# Changing an antibody against a YjbR family protein

Our target was a YjbR family protein from Actinomycetota, or possibly one domain of it. The site combined loops, strands and a short helical stretch.

Target sequence: METVRRFLRSGGTVAGVVTTDPVERLRALCLALPEAVEKPFGGHTSPSFRVGDKLFVMVSEDRTVMTCKGAPGVQQELVAAEPDRFFVPAYVGHKGWVGARLDVEQDWDELADLVTDSYRMTAPKRLVRLLDPPSV

Starting antibody Fv: VH: QVQLQESGPGLVKPSETLSLTCTVSGGSMSGYLWSWIRQPPGKGLEWIGYISSKGNTDYNPSLRSRVTISVDTSKNQFSLKLSSVTAADTAVYYCARSNQDGGMLILNFDIWGQGTMVTVSS VL: DIQMTQSPSSLSASVGDRVTITCQASQDIDDDLNWYQQKPGKAPKLLIYDADRLQTGVPSRFSGSGSGTDFTFTISSLQPEDIATYYCQQSDSLPTTFGLGTKVDIK

Backbone model:
């Protein structure tokens, strides 16, 4: 029971259970955002996602991690609470970017929120407003 | 500890191909980006392109039609070929290392070779 | 391509003086700006990365600041060994591009 449950939580495939490739789930989340595009570097095959020609999500060359911008304090909080899932990137970590492993079980509602927040910190204000419902 | 050394002919005839090799010593090429950068005499720096140890490249659009960068990790080397050269290609050519972070190109050139002067002249 | 405009193109200062060099990008590059020192006949040497982070082994008299389009490089107390040309470089977008340099001399 525990071994099967652990396998399903890791995103593996067991007879009749279909799990989405983490990179394809991430691609779908990113490209659903207004004017988001996938624009890799030259001949590089790693997915990278941009709005206004600025990165808001990057996937590693081996496709095992993603990085995105974190709101103030979020990087530190996530890494402290969940060090098996999140990490500080070596060079952009000082800017508040946070790394998330794609080769372990992930909470995709949480990852979707992180992706959306990274987009909000990157996109022009007119596009960010499209995510917010009109207020009265 | 990590050192880069450019080698190749210092004189190239117009319309021919400039060919240089950078040898990396004291460390592995894996995990880094390897660039060629040039500096015409008395002028500023121009980035030519990079290659990863897996062979992924990108080139400056101004030179893209004439540039090929290659890597041979078994020799710990990467190379530059610039075709159809003119006098405007006369420069000191540097190889340089930069970092990447989860696939993000950092392009902070933290190690440079000493440079090699290439003159394009008949 | 992002153009990098450095000022001044050259300067002379006395030992111990505070030296300030500016760099302006033609568009917003966040803090993706690096500073290099190049002594005559030598390769460039990375001093500052990401606008304000000191490279390992670089003396603390060197510093950088700025974000967006306007950046500043400072030598707090100029030393004789600081005679060089200094370059800024944006690493936000490909192609990565350099300023034209600032030549620093001692008078």
């Amino acid at each position: 029971m525990e071994t099967v449950r652990r396998f399903l939580r890791s995103g593996g495939t067991v007879a009749g259970v279909v799990t989405t490739d983490p990179v394809e789930r991430l691609r779908a989340l990113c490209l659903a955002l207004p004017e988001a595009v996938e624009k890799p570097f030259g001949g590089h095959t790693s997915p990278s996602f941009r709005v206004g020609d600025k990165l808001f999500v990057m996937v590693s060359e081996d496709r095992t991690v993603m990085t995105c911008k974190g709101a103030p304090g979020v990087q530190q909080e996530l890494v402290a609470a969940e060090p098996d899932r999140f990490f500080v990137p070596a060079y952009v970590g000082h800017k508040g970017w946070v790394g998330a492993r794609l080769d372990v079980e992930q909470d995709w509602d949480e990852l979707a929120d992180l992706v959306t927040d990274s987009y909000r910190m990157t996109a022009p204000k007119r596009l960010v407003r499209l995510l917010d419902p009109p207020s009265v | 500890q990590v050192q880069l050394q450019e080698s190749g002919p210092g004189l190239v005839k117009p319309s021919e191909t400039l060919s240089l090799t950078c040898t990396v010593s004291g460390g592995s090429m894996s995990g880094y980006l390897w660039s060629w950068i040039r500096q015409p005499p008395g002028k500023g720096l121009e980035w030519i392109g990079y290659i990863s140890s897996k062979g992924n490249t990108d080139y400056n659009p101004s030179l893209r039609s004439r540039v090929t960068i290659s890597v041979d990790t078994s020799k710990n080397q990467f190379s530059l070929k610039l075709s159809s050269v003119t006098a405007a290609d006369t420069a000191v050519y540097y190889c340089a290392r930069s970092n990447q972070d989860g696939g993000m190109l950092i392009l902070n050139f933290d190690i440079w070779g000493q440079g090699t002067m290439v003159t394009v002249s008949s | 391509d992002i153009q990098m405009t450095q000022s001044p193109s050259s300067l002379s200062a006395s030992v111990g003086d505070r030296v300030t060099i500016t760099c302006q990008a033609s568009q917003d590059i966040d803090d993706d700006l690096n500073w290099y020192q190049q002594k005559p006949g030598k390769a460039p040497k990375l001093l500052i990365y990401d606008a304000d982070r000191l490279q390992t082994g670089v003396p603390s008299r060197f510093s950088g600041s700025g974000s967006g389009t306007d950046f500043t490089f400072t030598i707090s107390s100029l030393q004789p060994e600081d005679i060089a040309t200094y370059y800024c470089q944006q690493s936000d977008s490909l192609p990565t591009t350099f300023g034209l340099g600032t030549k620093v001399d001692i008078k």

Numbering runs sequentially along each chain. Every structure and outcome here was computed, and none was measured.

At the start, CDR-H3 lay against target Phe41, Met58 and the Pro89 to Val92 loop. CDR-H2 reached Gly42 and Glu61, while VL aspartates faced target Lys54 and Lys95. Each mutant was compared with the parent sequence, meaning the best design so far.

## VH Gly102Asp / VL Asp28Pro / VL Arg53Leu

This mutant had lower predicted affinity. In the parent sequence, VH Gly102 and VL Asp28 made backbone hydrogen bonds with target Ser60 and Lys54, respectively, and VL Arg53 rested against target His94. The mutant could not be placed reliably, so the cause stayed unclear.

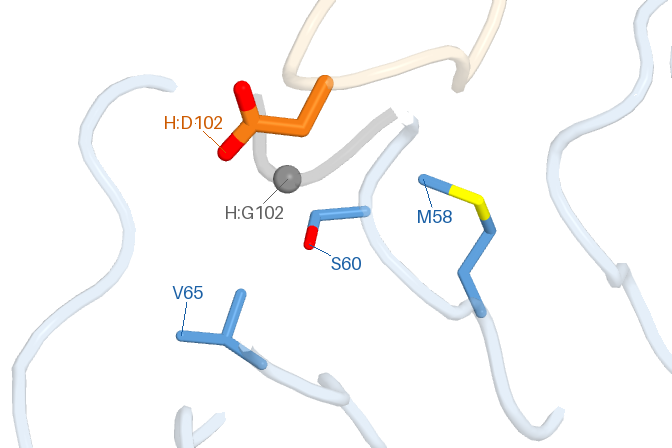
VH Gly102Asp near target Met58, Ser60 and Val65, with the old side chain gray, the new one orange and the target blue. Here and below, any dashes link polar atoms that lie close in one sampled model; a bond that most other predictions lack is treated as absent in the text.

## VH Asn56Leu / VH Gly102Leu

Predicted affinity rose, and this became the parent sequence. VH Leu56 traded a hydrogen bond to target Glu61 for contact with His44. In CDR-H3, Leu102 gave up the backbone bond to target Ser60 but reached Val65 and Phe87. Covering those hydrophobic side chains, which glycine cannot do, plausibly helped, though the changes were not separated.

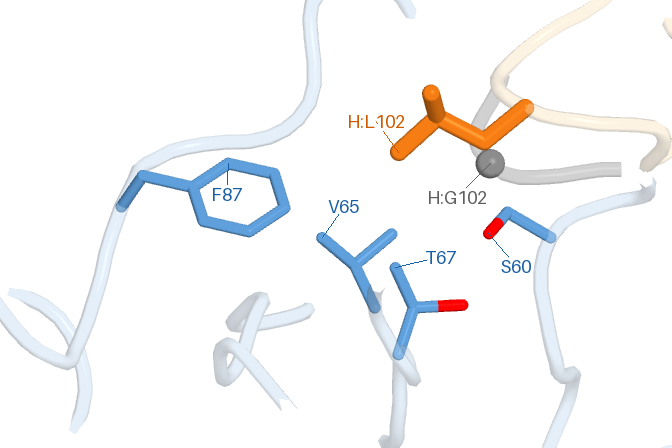
VH Gly102Leu beside target Ser60, Val65, Thr67 and Phe87.

## VH Asn99His / VH Gln100Glu / VH Asp101Tyr

These CDR-H3 changes gave higher predicted affinity and were carried forward. VH His99 stayed against target Tyr91 without asparagine's hydrogen bond. VH Glu100 gained a hydrogen bond to target His44, despite sitting near the like-charged Glu61. VH Tyr101 lay along target Pro89, Ala90 and Tyr91, keeping only the Ala90 bond among aspartate's bonds to that backbone. No single change could take the credit.

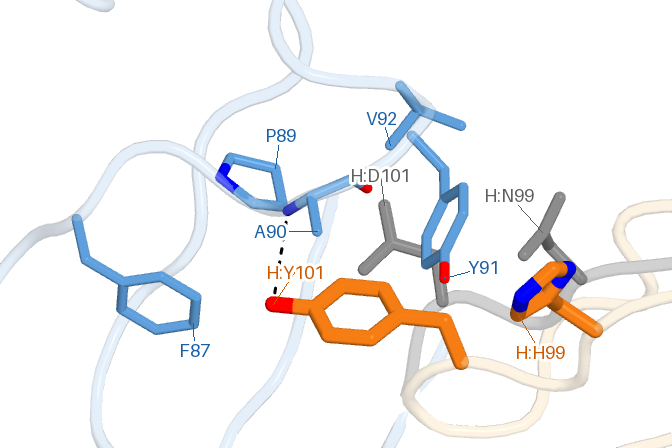
VH Asp101Tyr and Asn99His with target Phe87 and Pro89 through Val92.

## VH His99Asn / VH Tyr101Asp / VL Leu94Gln

Here predicted affinity was essentially unchanged, and the parent sequence stayed. VH Asn99 and Asp101 recovered their hydrogen bonds to the target's Tyr91 loop, while VH Glu100 lost its bond to His44. VL Gln94, like leucine, only grazed target Phe41. The Tyr91 loop seemed to accept either polar bonding or aromatic contact.

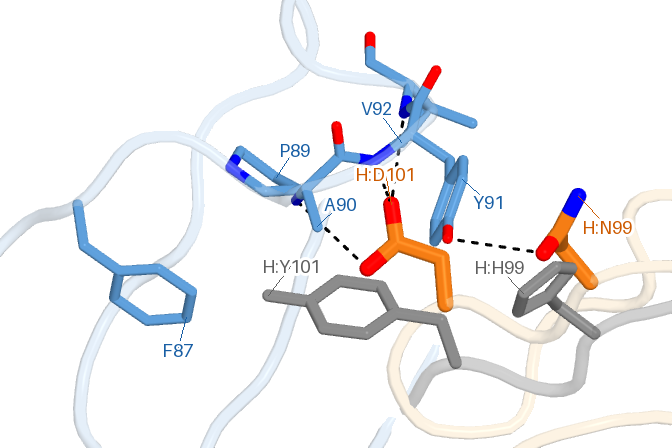
VH Tyr101Asp and His99Asn with target Phe87 and Pro89 through Val92.

## VH Leu56Tyr / VH Tyr101Asp / VH Leu102Gly

This combination lowered predicted affinity. VH Tyr56 touched target His44 and Glu61, and VH Asp101 regained its bonds to the target backbone. VH Gly102, however, gave up leucine's contacts with target Val65 and Phe87. Since Asp101 had just been tolerated, the missing leucine was a reasonable suspect.

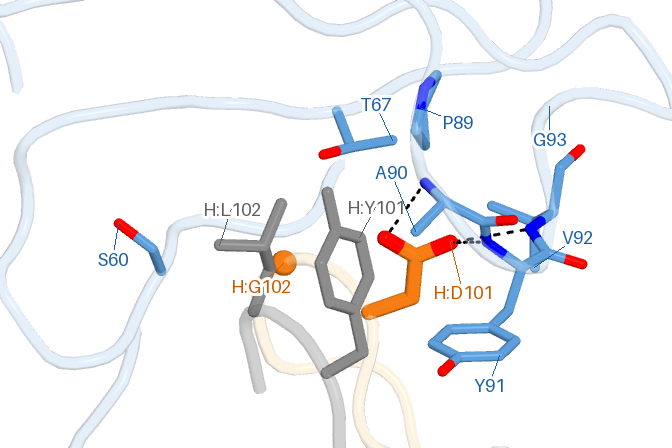
VH Tyr101Asp and Leu102Gly near target Ser60, Thr67 and Pro89 through Gly93.

## VH Leu56Phe / VL Asp30Pro / VL Asp50Ser

Predicted affinity fell with these changes. VH Phe56 met target Gly43 and His44, as leucine had. VL Pro30 lost the salt bridge to target Lys54, and VL Ser50 kept a hydrogen bond to His94 but lost the bridge to Lys95. Removing acidic partners from those lysines was the likeliest cost.

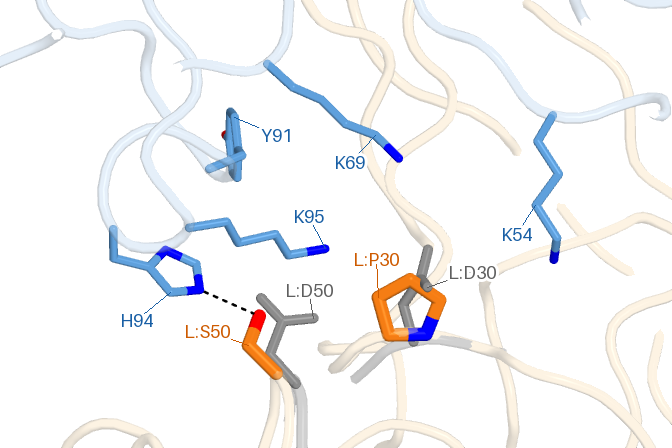
VL Asp50Ser and Asp30Pro near target Lys54, Lys69, Tyr91, His94 and Lys95.

## VH Ser52Asn / VH Asn108Tyr

The pair left predicted affinity about level and was not kept. Neither original residue had a consistent target contact. VH Asn52, in CDR-H2, only brushed target His44, and VH Tyr108, in CDR-H3, only brushed Tyr91, which fitted their position at the rim.

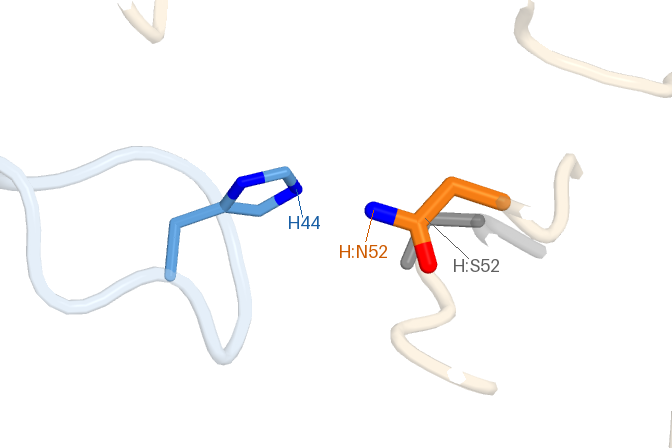
VH Ser52Asn beside target His44.

## VH Met104Tyr / VH Ile106Thr / VL Asp50Trp

Predicted affinity dropped sharply. VH Met104 had nestled against target Met58 and Val92, VH Ile106 against Tyr91, and VL Asp50 had paired with Lys95. No dependable model of the complex emerged. A rigid ring replacing flexible methionine, reduced hydrophobic contact or the lost charge could each have contributed.

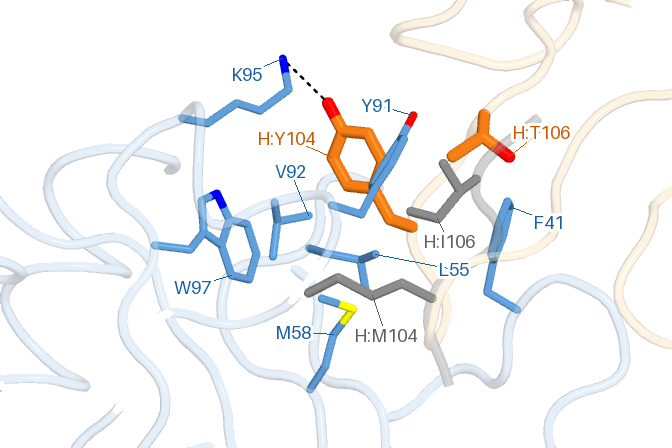
VH Met104Tyr and Ile106Thr among target Phe41, Met58, Tyr91, Val92 and Trp97.

## VH Leu102Ile / VH Gly103His

This mutant's predicted affinity was far lower. VH Leu102 had contacted target Ser60, Val65 and Phe87, while Gly103 skimmed Phe41, Ser46 and Met58. With the new arrangement uncertain, we could only guess that histidine crowded the loop or that isoleucine's branching fitted poorly.

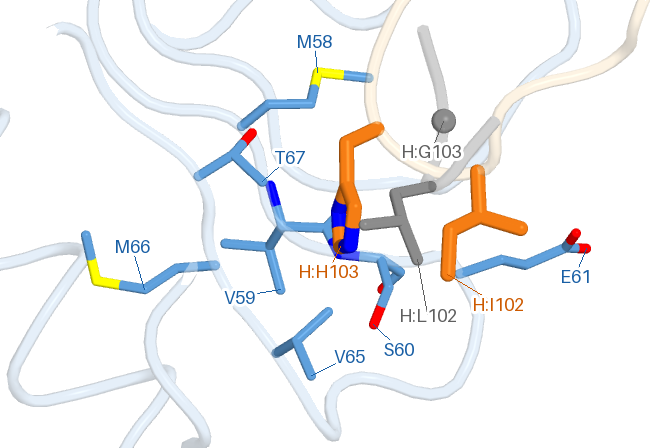
VH Gly103His and Leu102Ile laid onto the parent sequence's pose, near target Met58 through Glu61 and Val65 through Thr67.

## VH Leu56Tyr / VH Gly103Gln

The result was lower predicted affinity. VH Gln103 reached further than glycine, hydrogen bonding to target Ser46, Ser48 and the backbone of Phe41 and Val59. Meanwhile VH Tyr56 lay against target Gly42 and Gly43 without leucine's His44 contact, and VL Asp30 lost its bridge to Lys54. The new bonds may not have repaid those losses and the cost of burying a polar group.

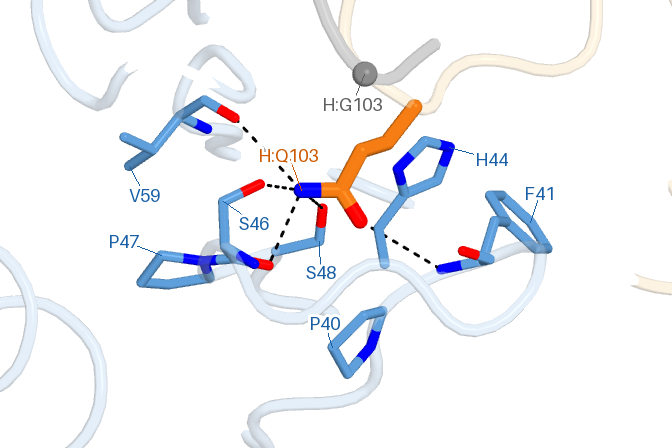
VH Gly103Gln among target Phe41, His44, Ser46, Ser48 and Val59.

## VH Ser52Asn / VH Leu56Tyr / VH Asn108Tyr

Predicted affinity went up, making this the parent sequence. VH Asn52 and Tyr108 again made only glancing contacts, and VH Tyr56 lay against target His44. The other two changes had been neutral as a pair, so Tyr56 made the difference in this background. Its ring may have suited the histidine, but the contacts did not explain the gain, and earlier Tyr56 mutants had fared worse.

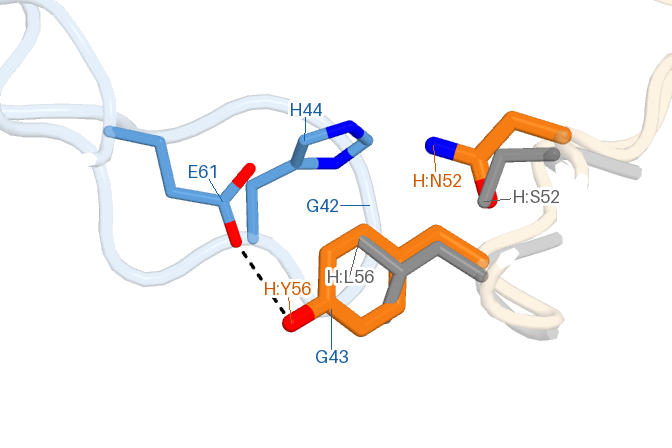
VH Leu56Tyr and Ser52Asn near target Gly42, Gly43, His44 and Glu61.

## VH Tyr101Ile / VH Gly103Leu / VL Arg53Leu

These changes brought much lower predicted affinity. VH Ile101 kept target Tyr91 but lost Pro89 and Ala90, and VH Leu103 pressed against His44 and Ser46. VL Leu53 still touched target His94. The antibody shifted, separating VH Tyr56 from target His44 and VH Leu102 from Val65, perhaps to accommodate the bulk at 103.

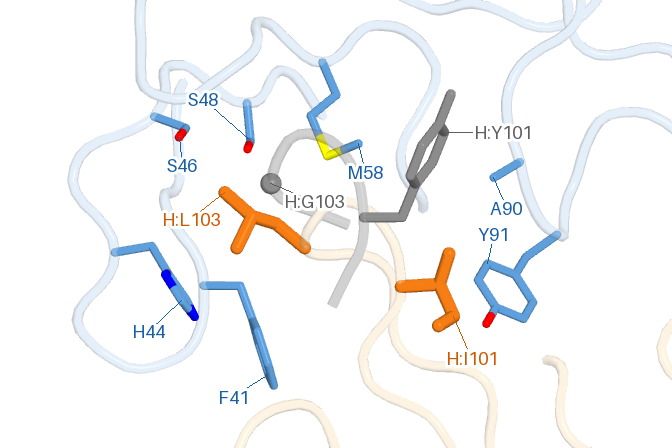
VH Gly103Leu and Tyr101Ile near target Phe41, His44, Ser46, Ala90 and Tyr91.

## VH His99Asn / VH Tyr101Asp / VH Leu102Gly

Restoring these starting residues cut predicted affinity steeply. VH Asn99 bonded to target Tyr91, as histidine now did in the parent sequence, but VH Asp101 retained only its Tyr91 contact. VH Gly102 left target Val65 and Phe87, and CDR-H2 lost contacts with Gly42, His44 and Glu61. The first two reversions had been tolerated earlier, again suggesting that Leu102 mattered.

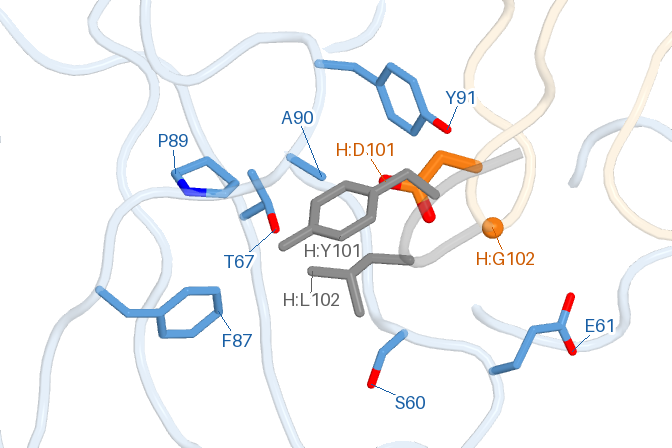
VH Leu102Gly and Tyr101Asp near target Ser60, Glu61, Phe87 and Pro89 through Tyr91.

## VH His99Leu / VH Ile106Trp / VH Tyr108Val

Predicted affinity came out far below that of the parent sequence. VH Leu99 touched target Tyr91 but could not hydrogen bond to it, and VH Val108 lost its faint contact there. VH Trp106 spread beyond target Tyr91 to His94 and Lys95. The antibody moved and CDR-H2 lost its earlier contacts, possibly because tryptophan was too large.

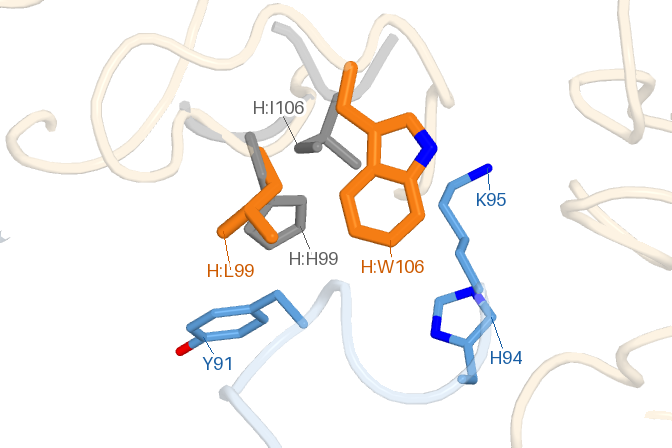
VH Ile106Trp and His99Leu near target Tyr91, His94 and Lys95, with the old binder laid onto the new pose.

## The best design and what the target wanted

The best design carried VH Ser52Asn/Asn56Tyr/Asn99His/Gln100Glu/Asp101Tyr/Gly102Leu/Asn108Tyr, with VL unchanged. Its predicted affinity was far higher than at the start, and its interface was modelled with moderate confidence.

Final sequence: VH: QVQLQESGPGLVKPSETLSLTCTVSGGSMSGYLWSWIRQPPGKGLEWIGYINSKGYTDYNPSLRSRVTISVDTSKNQFSLKLSSVTAADTAVYYCARSHEYLGMLILYFDIWGQGTMVTVSS VL: DIQMTQSPSSLSASVGDRVTITCQASQDIDDDLNWYQQKPGKAPKLLIYDADRLQTGVPSRFSGSGSGTDFTFTISSLQPEDIATYYCQQSDSLPTTFGLGTKVDIK

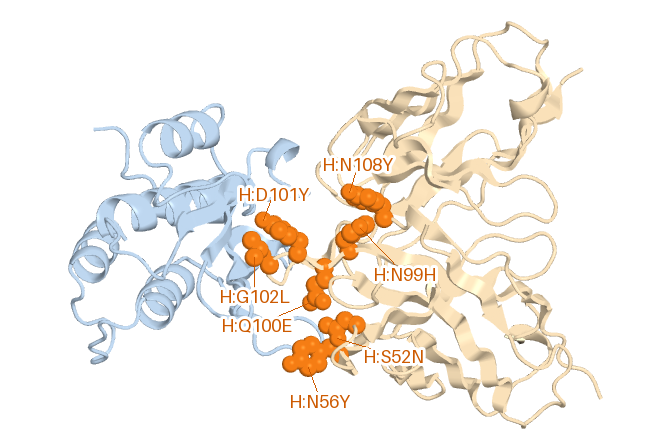
The whole final complex, with the target pale blue, the binder pale orange and side chains that differ from the start as orange spheres.

The predictions favored a hydrophobic CDR-H3 center: VH Leu102 against target Val65 and Phe87, Met104 against Met58, Val92 and Trp97, Leu105 against Phe41, and Ile106 against Tyr91. Of these, Leu102 had the most support, while Leu105 was never varied.

Around that center, they favored side chains able to hydrogen bond to the target's Tyr91 loop, with histidine or asparagine at VH 99 and tyrosine or aspartate at VH 101. Target His44 was met by VH Glu100 and, with Asn52 and Tyr108 present, was best served by Tyr56. They also favored keeping VL aspartates 30, 31, 32, 50 and 92 opposite target Lys54, Lys69 and Lys95.

Although the evidence came from combined changes, the predictions argued against removing those charges at VL 30 and 50, shrinking VH Leu102 to glycine, putting large rings at VH 104 or 106, or replacing VH Gly103 with anything bulky.